# Designing a minibinder for Geminivirus coat protein

The target is Geminivirus coat protein, from Prochlorococcus.

Target sequence: MLFENPPKNIESLIAKSADLTNKPFVHSVVKINGEYEFEDEDIDLTVNILCRDKEGKRLEIYDLELELFKSNKELVLVISKLNFPDEPILWCGVKTLWMDSNNGKKCNSPKYSARLENLANRIKSFID

Starting binder sequence: GRGEKARLAAAFAERAFGALAELLDEFNAEDGPDPLVEQAYIELRRLAIRRMAELVDDPDLSEEQVEEDLDDFKYLLLAMLERHMRRARARRRQ

The two are predicted to dock like this:
């Protein structure tokens, strides 16, 4: 389902998407690297998605790193748990696959996979 | 059998190593060499050789399963190299 009001910028899109897929928590987006390329339509961005409860308390267990870039004209999203570097990495591009964080081999999806896949699909469907 | 698995692995190697080399050549031409990207390229080739052997030698995998796993792995190898290239570009912006 598309947003009722389109987000003004990519950070707002990401934060709102995280809020919708990880209720009841709220999220903020911190740009780590990258910039918008408005006339070339290429995106190359790394952000942290930071999670708080309704009282503003940090919930670091839910923090994510998100990388967005284009490869061969396809939007690719890479999502990993920011504070758990040994957990699998979600790769969402031409294929949606879970990867072992240390060697890049396909691995079984973790128990939390649906939430992160839903997040990636929301962002991808809006931008694409 | 194992002979057909070996043929699938050889086809994978030709496609995957060719594609990885093309990506590295393009990166070096546009962005200049980066030691961490070169290290990743070498390590990804080594990983691919090991993975091919594992898949060919696994008697419990059908030929269709080997082909599917190799296709997935080729996709991930290319994506991993591109991710390293992306991070190299980011370091240069700092």
């Amino acid at each position: 389902m598309l947003f009722e009001n389109p987000p003004k910028n990519i950070e707002s899109l990401i934060a709102k998407s995280a809020d919708l897929t990880n209720k009841p928590f709220v999220h903020s987006v911190v740009k780590i690297n990258g910039e918008y390329e408005f006339e070339d339509e290429d995106i190359d961005l790394t952000v942290n998605i930071l999670c708080r409860d309704k009282e503003g308390k940090r919930l670091e267990i839910y923090d994510l790193e998100l990388e967005l870039f284009k490869s061969n004209k396809e939007l690719v999203l890479v999502i990993s748990k920011l504070n758990f570097p040994d957990e699998p990495i979600l790769w969402c591009g031409v294929k949606t696959l879970w990867m072992d964080s240390n060697n890049g081999k396909k691995c079984n999806s973790p128990k939390y996979s649906a939430r992160l896949e839903n997040l990636a699909n929301r962002i991808k469907s809006f931008i694409d | 059998g194992r002979g057909e698995k070996a043929r699938l692995a050889a086809a994978f190697a030709e496609r995957a190593f060719g594609a990885l080399a093309e990506l590295l050549d393009e990166f070096n031409a546009e962005d200049g060499p980066d030691p961490l990207v070169e290290q990743a390229y070498i390590e990804l080739r080594r990983l691919a050789i090991r993975r091919m052997a594992e898949l060919v030698d696994d008697p419990d995998l059908s030929e269709e399963q080997v082909e599917e796993d190799l296709d997935d792995f080729k996709y991930l190898l290319l994506a991993m190299l591109e991710r390293h290239m992306r991070r190299a570009r980011a370091r240069r912006r700092q």

All structures and binding outcomes here are computational predictions, and none has been measured.

1. What happens when the starting binder takes D72E and R86E? Both sit on helix 3. D72 forms salt bridges with target K95 and K106, while R86 pairs with target D44 and E67 and hydrogen-bonds to target T46 and the L45 backbone. Result: The pair is predicted to be very harmful, and the starting binder remains the current lead. The candidate has no reliable bound position. Putting a negative charge beside target acids is the likely problem, though D72E may contribute.

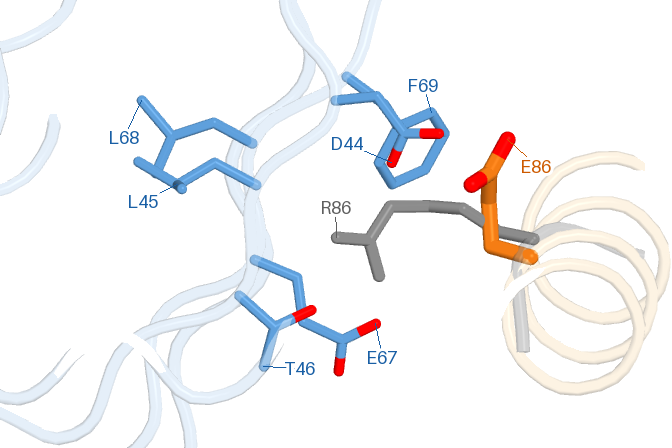
R86E laid onto the earlier pose, with the old side chain gray, the new one orange and target residues, including D44, T46 and E67, blue. The close-ups each come from a single predicted structure, whose polar contacts are dashed; only those that persist from model to model count as bonds in the text.

2. How does the binder respond to E82D? On helix 3, E82 rests against target S71 and hydrogen-bonds to it. Result: The predicted effect is positive, and this candidate becomes the current lead. Aspartate keeps the same contacts with a side chain one carbon shorter, so it may give up less flexibility on binding. Nearby, binder R83 shifts its packing from target E67 to F69.

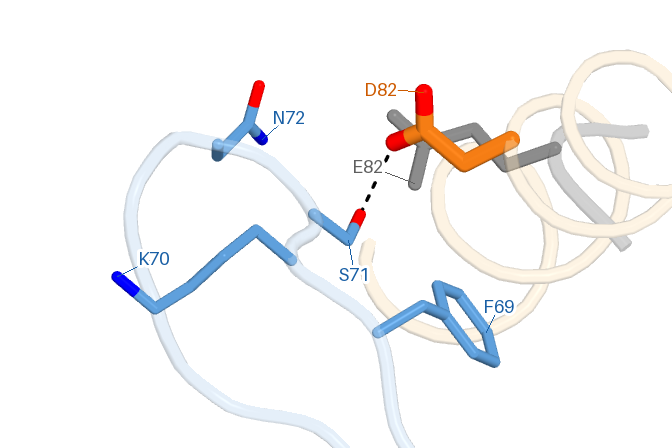
E82D beside target F69, K70, S71 and N72.

3. What do F73L and L78I do together? These helix 3 residues lie at the edge of the interface, with F73 grazing target G104 and L78 grazing target S71. Result: The mutations are predicted to be helpful, and both join E82D in the current lead. L73 makes no lasting contact, I78 brushes target S71 and N72, and binder Q94 gains a hydrogen bond to target N33. These small changes do not clearly explain the gain, and neither mutation can be credited alone.

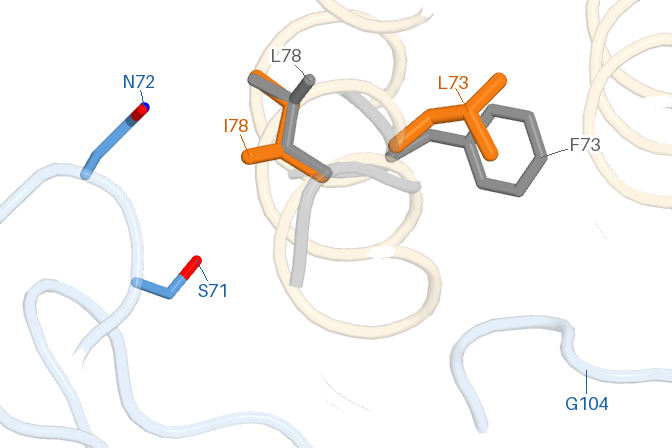
F73L and L78I with target S71, N72 and G104.

4. What follows from combining E54D with R83Y? E54, on helix 2, forms a salt bridge with target K105. R83, on helix 3, pairs with target E67 and lies against target F69 and W91. Result: The predicted effect is strongly negative, so neither is kept. D54 loses touch with the target, while Y83 hydrogen-bonds to target E67 and contacts target V78 and W91. Lost charge pairing at either position could be responsible.

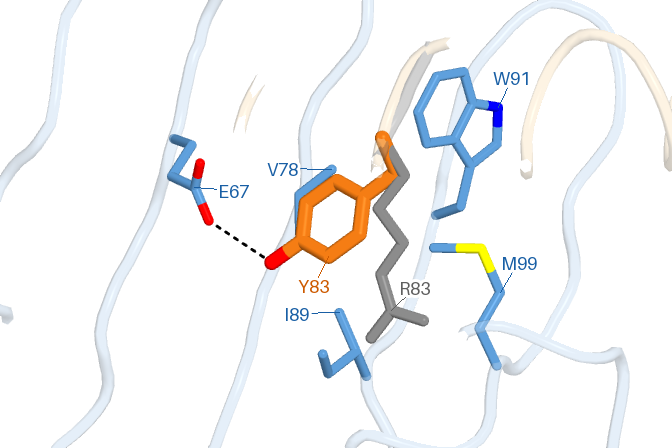
R83Y near target E67, V78 and W91, with the old binder laid onto the new pose.

5. How do D71H and Q94S fare? D71, on helix 3, forms a salt bridge with target K95, and Q94, at the binder's tail, hydrogen-bonds to target N33. Result: Together they are predicted to be very harmful, and the current lead stands. Neither new residue holds a contact, and binder E54 and D69 lose their salt bridges to target K105 and K106. Weaker pairing with the target's lysines is a plausible cause, but the tail may matter too.

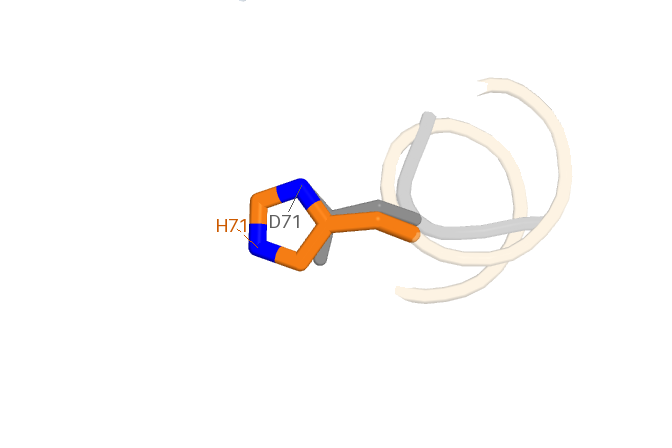
D71H, with the old binder laid onto the new pose and no target residue close enough to draw.

6. What if R83W and R86Y put aromatic rings on helix 3? Both arginines pair with target E67 and touch target F69, and R86 also engages target D44, L45 and T46. Result: A strongly negative predicted effect rules this candidate out. No trustworthy arrangement of the complex emerges. Bulky, neutral rings probably cannot replace positive charges on this acidic patch, although the share of each mutation is unknown.

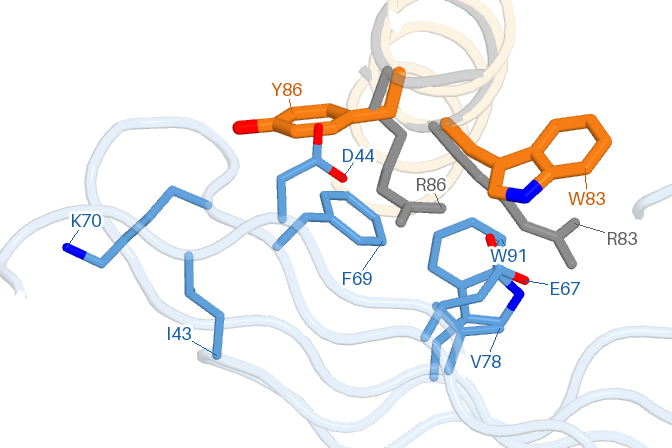
R83W and R86Y laid onto the earlier pose, near target D44, E67, F69 and W91.

7. What is the effect of A90G? A90 sits near the end of helix 3 and only brushes target N33. Result: The mutation is predicted to be harmful, so alanine stays. G90 has no stable contact, binder R86 loses its hydrogen bond to the target L45 backbone, and helix 2 loses packing against target G104 and K105. Glycine tends to loosen helices, which could explain effects this far from the mutation.

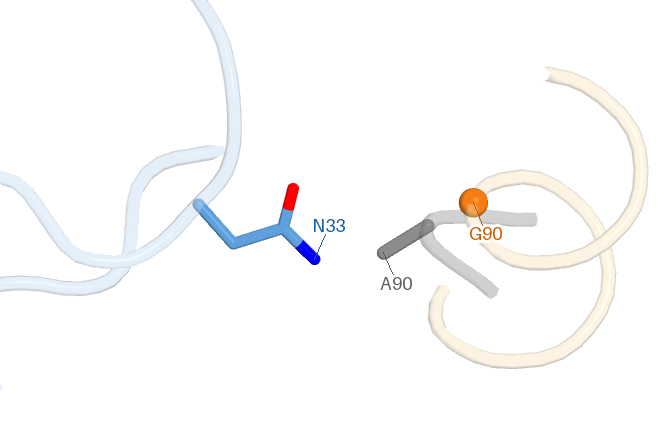
A90G next to target N33.

8. Where do D71Y and R86F take the design? Binder D71 pairs with target K95, and binder R86 makes salt bridges and hydrogen bonds across target D44, L45, T46 and E67. Result: This combination is predicted to be very harmful and is dropped. The candidate cannot be placed on the target with confidence. Both mutations remove a complementary charge, and phenylalanine's side chain cannot donate hydrogen bonds, so either could drive the loss.

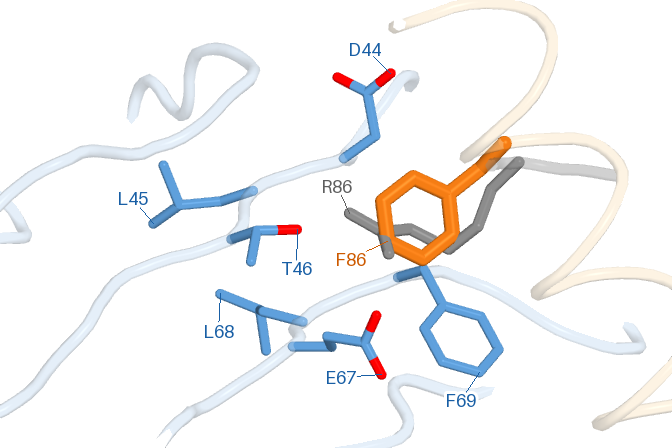
R86F among target D44, L45, T46, E67 and F69.

9. What happens when R83K exchanges one positive side chain for another? Binder R83 forms a salt bridge with target E67 and leans on target F69 and W91. Result: The predicted effect is strongly negative, and the current lead keeps arginine. Lysine retains those partners, although binder R86 loses its bond to the target L45 backbone and binder L47 leaves target G104. Charge alone seems insufficient here, perhaps because arginine's longer reach and flat guanidinium group help seat the helix.

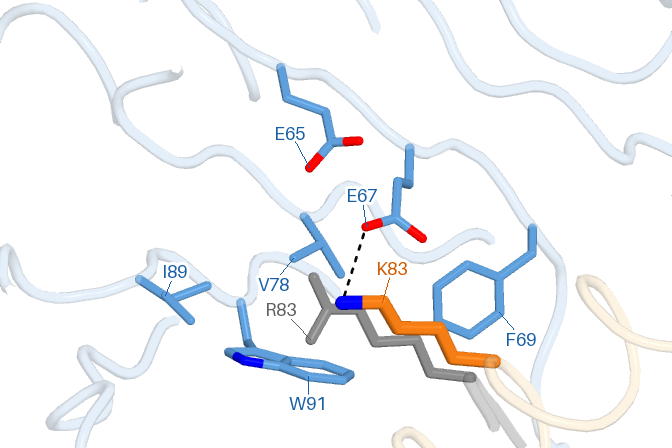
R83K with target E65, E67, F69 and W91.

10. How does R83L, a hydrophobic replacement, compare? The arginine it replaces pairs with target E67 and meets the rings of target F69 and W91. Result: Leucine is predicted to be very harmful and is not carried forward. It only skims target E67, F69, V78 and W91. It cannot form a salt bridge and appears too short to fill the space.

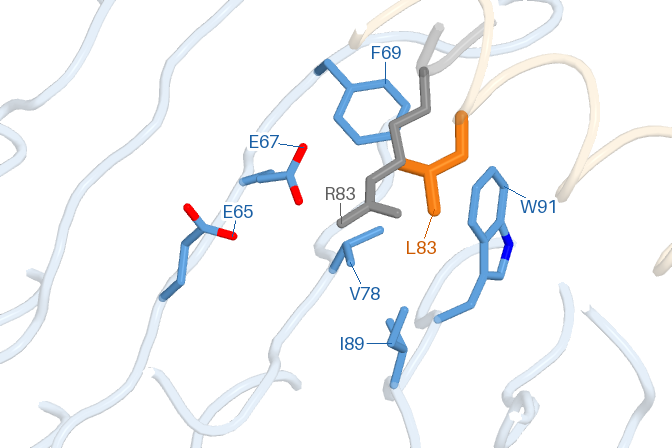
R83L with target E67, F69, V78 and W91.

11. What does K74Y change? K74 lies on helix 3 and has no consistent contact with the target. Result: The mutation is predicted to be helpful and enters the current lead. Y74 makes no consistent contact either, but the binder shifts. On helix 2, L47 gains packing on target N103 and R51 on target N103 and G104, while E54 loses its salt bridge to target K105. The benefit seems indirect, and the contacts do not show why tyrosine produces it.

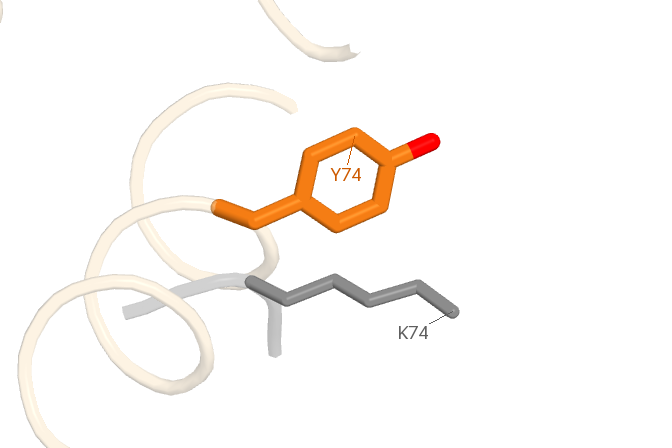
K74Y, with no target residue near enough to draw.

12. How does the flexible side chain of R83M fare? In the current lead, binder R83 pairs with target E67 and nestles against target F69, V78 and P88. Result: With a strongly negative predicted effect, the candidate is set aside. M83 contacts target V78, W91 and M99, and the binder moves, losing helix 2 contacts with target N103. Hydrophobic packing apparently cannot replace arginine's combination of charge and shape.

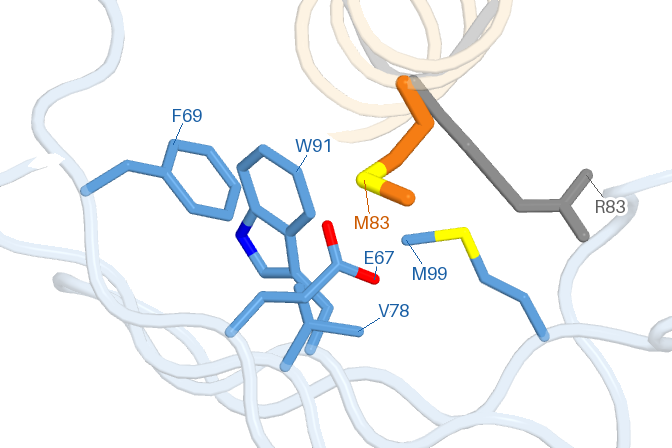
R83M near target E67, V78, W91 and M99, with the old binder laid onto the new pose.

13. What comes of moving a side-chain branch with L76I? In the middle of helix 3, L76 fits against target L90, M99, S101 and G104. Result: The swap is predicted to be very harmful, so leucine stays. I76 touches target W91 and M99 but loses the other partners, and helix 2 gives up its packing on target N103. Isoleucine branches closer to the backbone, which probably suits this surface less well despite its identical size.

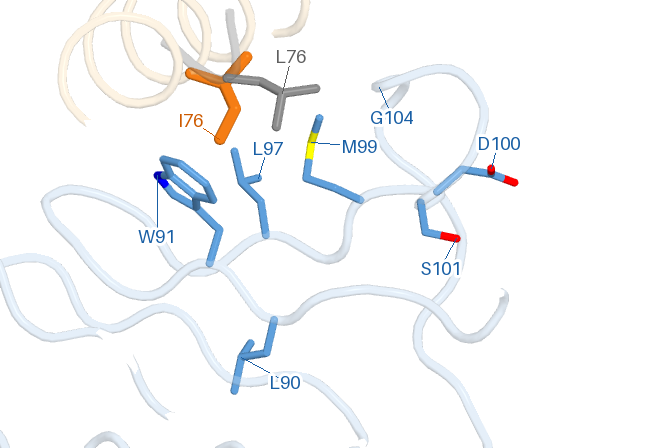
L76I among target L90, W91, M99, S101 and G104.

14. What if D72N turns an acid into an amide? Binder D72 forms salt bridges with target K95 and K106 and touches target M99. Result: The predicted effect is negative, leaving the current lead unchanged. The asparagine lies against target K95 and hydrogen-bonds to it, but no longer engages target K106. A negative charge seems the better match for these lysines.

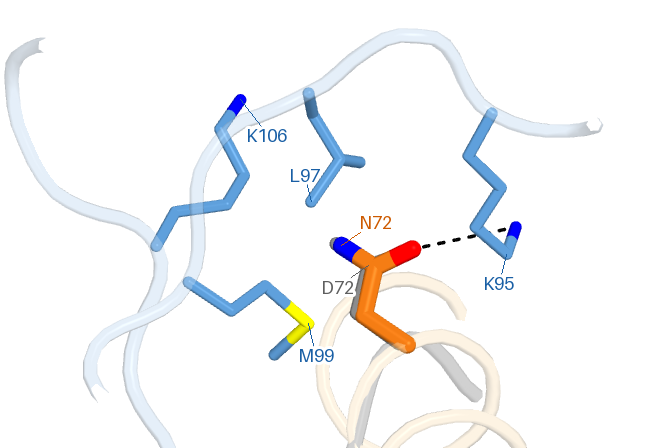
D72N with target K95, L97, M99 and K106.

15. What does the reverse kind of change, Q65E, do? Binder Q65 is early in helix 3 and makes no lasting target contact. Result: The added acid is predicted to be harmful and is not kept. It finds no partner of its own. Binder E54 regains its salt bridge to target K105, but binder L47 and R51 lose their packing on target N103. That loss may matter, though its link to the mutation is unclear.

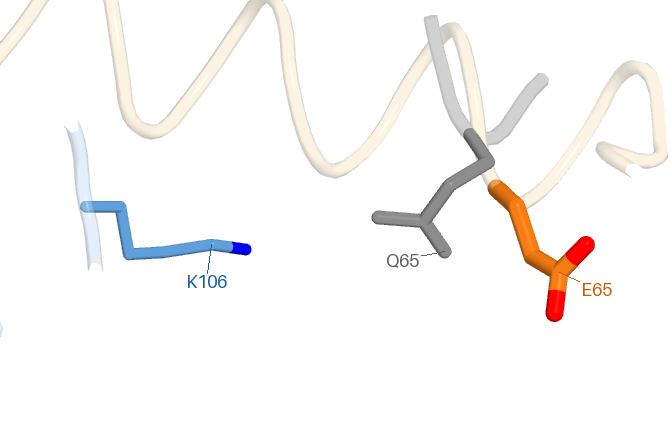
Q65E with target K106.

16. How does D82H play out? Binder D82 sits against target S71 and hydrogen-bonds to it. Result: The predicted effect is strongly negative, and aspartate remains. There is no dependable model of the bound candidate, so its contacts are unknown. Since aspartate also outranks glutamate here, the site may prefer a compact hydrogen-bond acceptor to a longer chain or a ring.

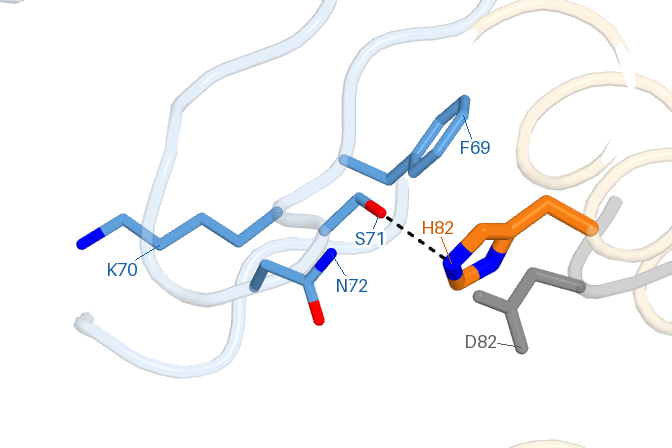
D82H beside target F69, K70, S71 and N72.

17. What is the outcome of E68L? On helix 3, E68 makes only glancing contact with target K106. Result: Leucine is predicted to be harmful here, and the current lead holds. The new side chain has no stable partner, and the binder shifts, losing helix 2 packing on target N103 and G104. Glutamate may help orient the binder through a loose attraction to the lysine.

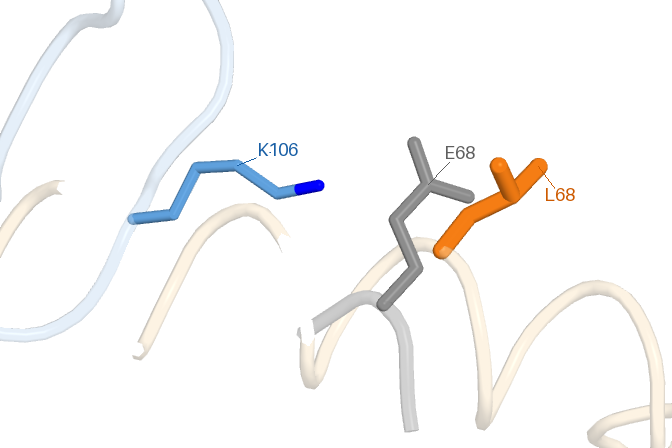
E68L with target K106.

The best design overall carries F73L, K74Y, L78I and E82D. Their combined predicted effect relative to the start is strongly positive, and the interface is modelled with confidence.

Final binder sequence: GRGEKARLAAAFAERAFGALAELLDEFNAEDGPDPLVEQAYIELRRLAIRRMAELVDDPDLSEEQVEEDLDDLYYLLIAMLDRHMRRARARRRQ

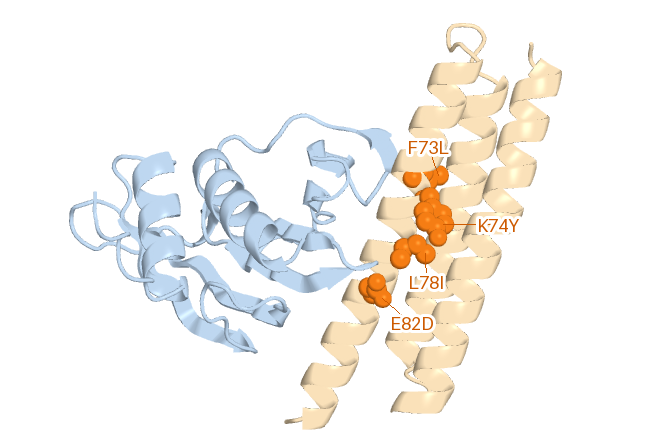
The whole final complex, with the target pale blue, the binder pale orange and the side chains that differ from the start as orange spheres.

Against this target, the predictions favor a helix with an acidic stretch, a hydrophobic middle and a basic end. Binder D69, D71 and D72 supply the negative charge that meets target K95 and K106. In the middle, binder Y75, L76, A79 and M80 cover the target's strands, with leucine strongly preferred to isoleucine at 76. A short aspartate at binder position 82 suits target S71.

At the basic end, binder R83, R86 and R87 meet target D44, E65 and E67. The case for arginine is clearest at 83, where even lysine fares much worse. It is also likely at 86, although that position is only changed alongside others. Helix 2 adds packing from L47 and R51 around target N103 and G104.

The predictions argue against removing these complementary charges, putting aromatic rings at binder positions 82, 83 or 86, and introducing glycine at 90, glutamate at 65 or leucine at 68. They favor keeping the central side chains intact while tuning peripheral ones, such as 73, 74 and 78, and checking how each change affects the seating of the whole binder.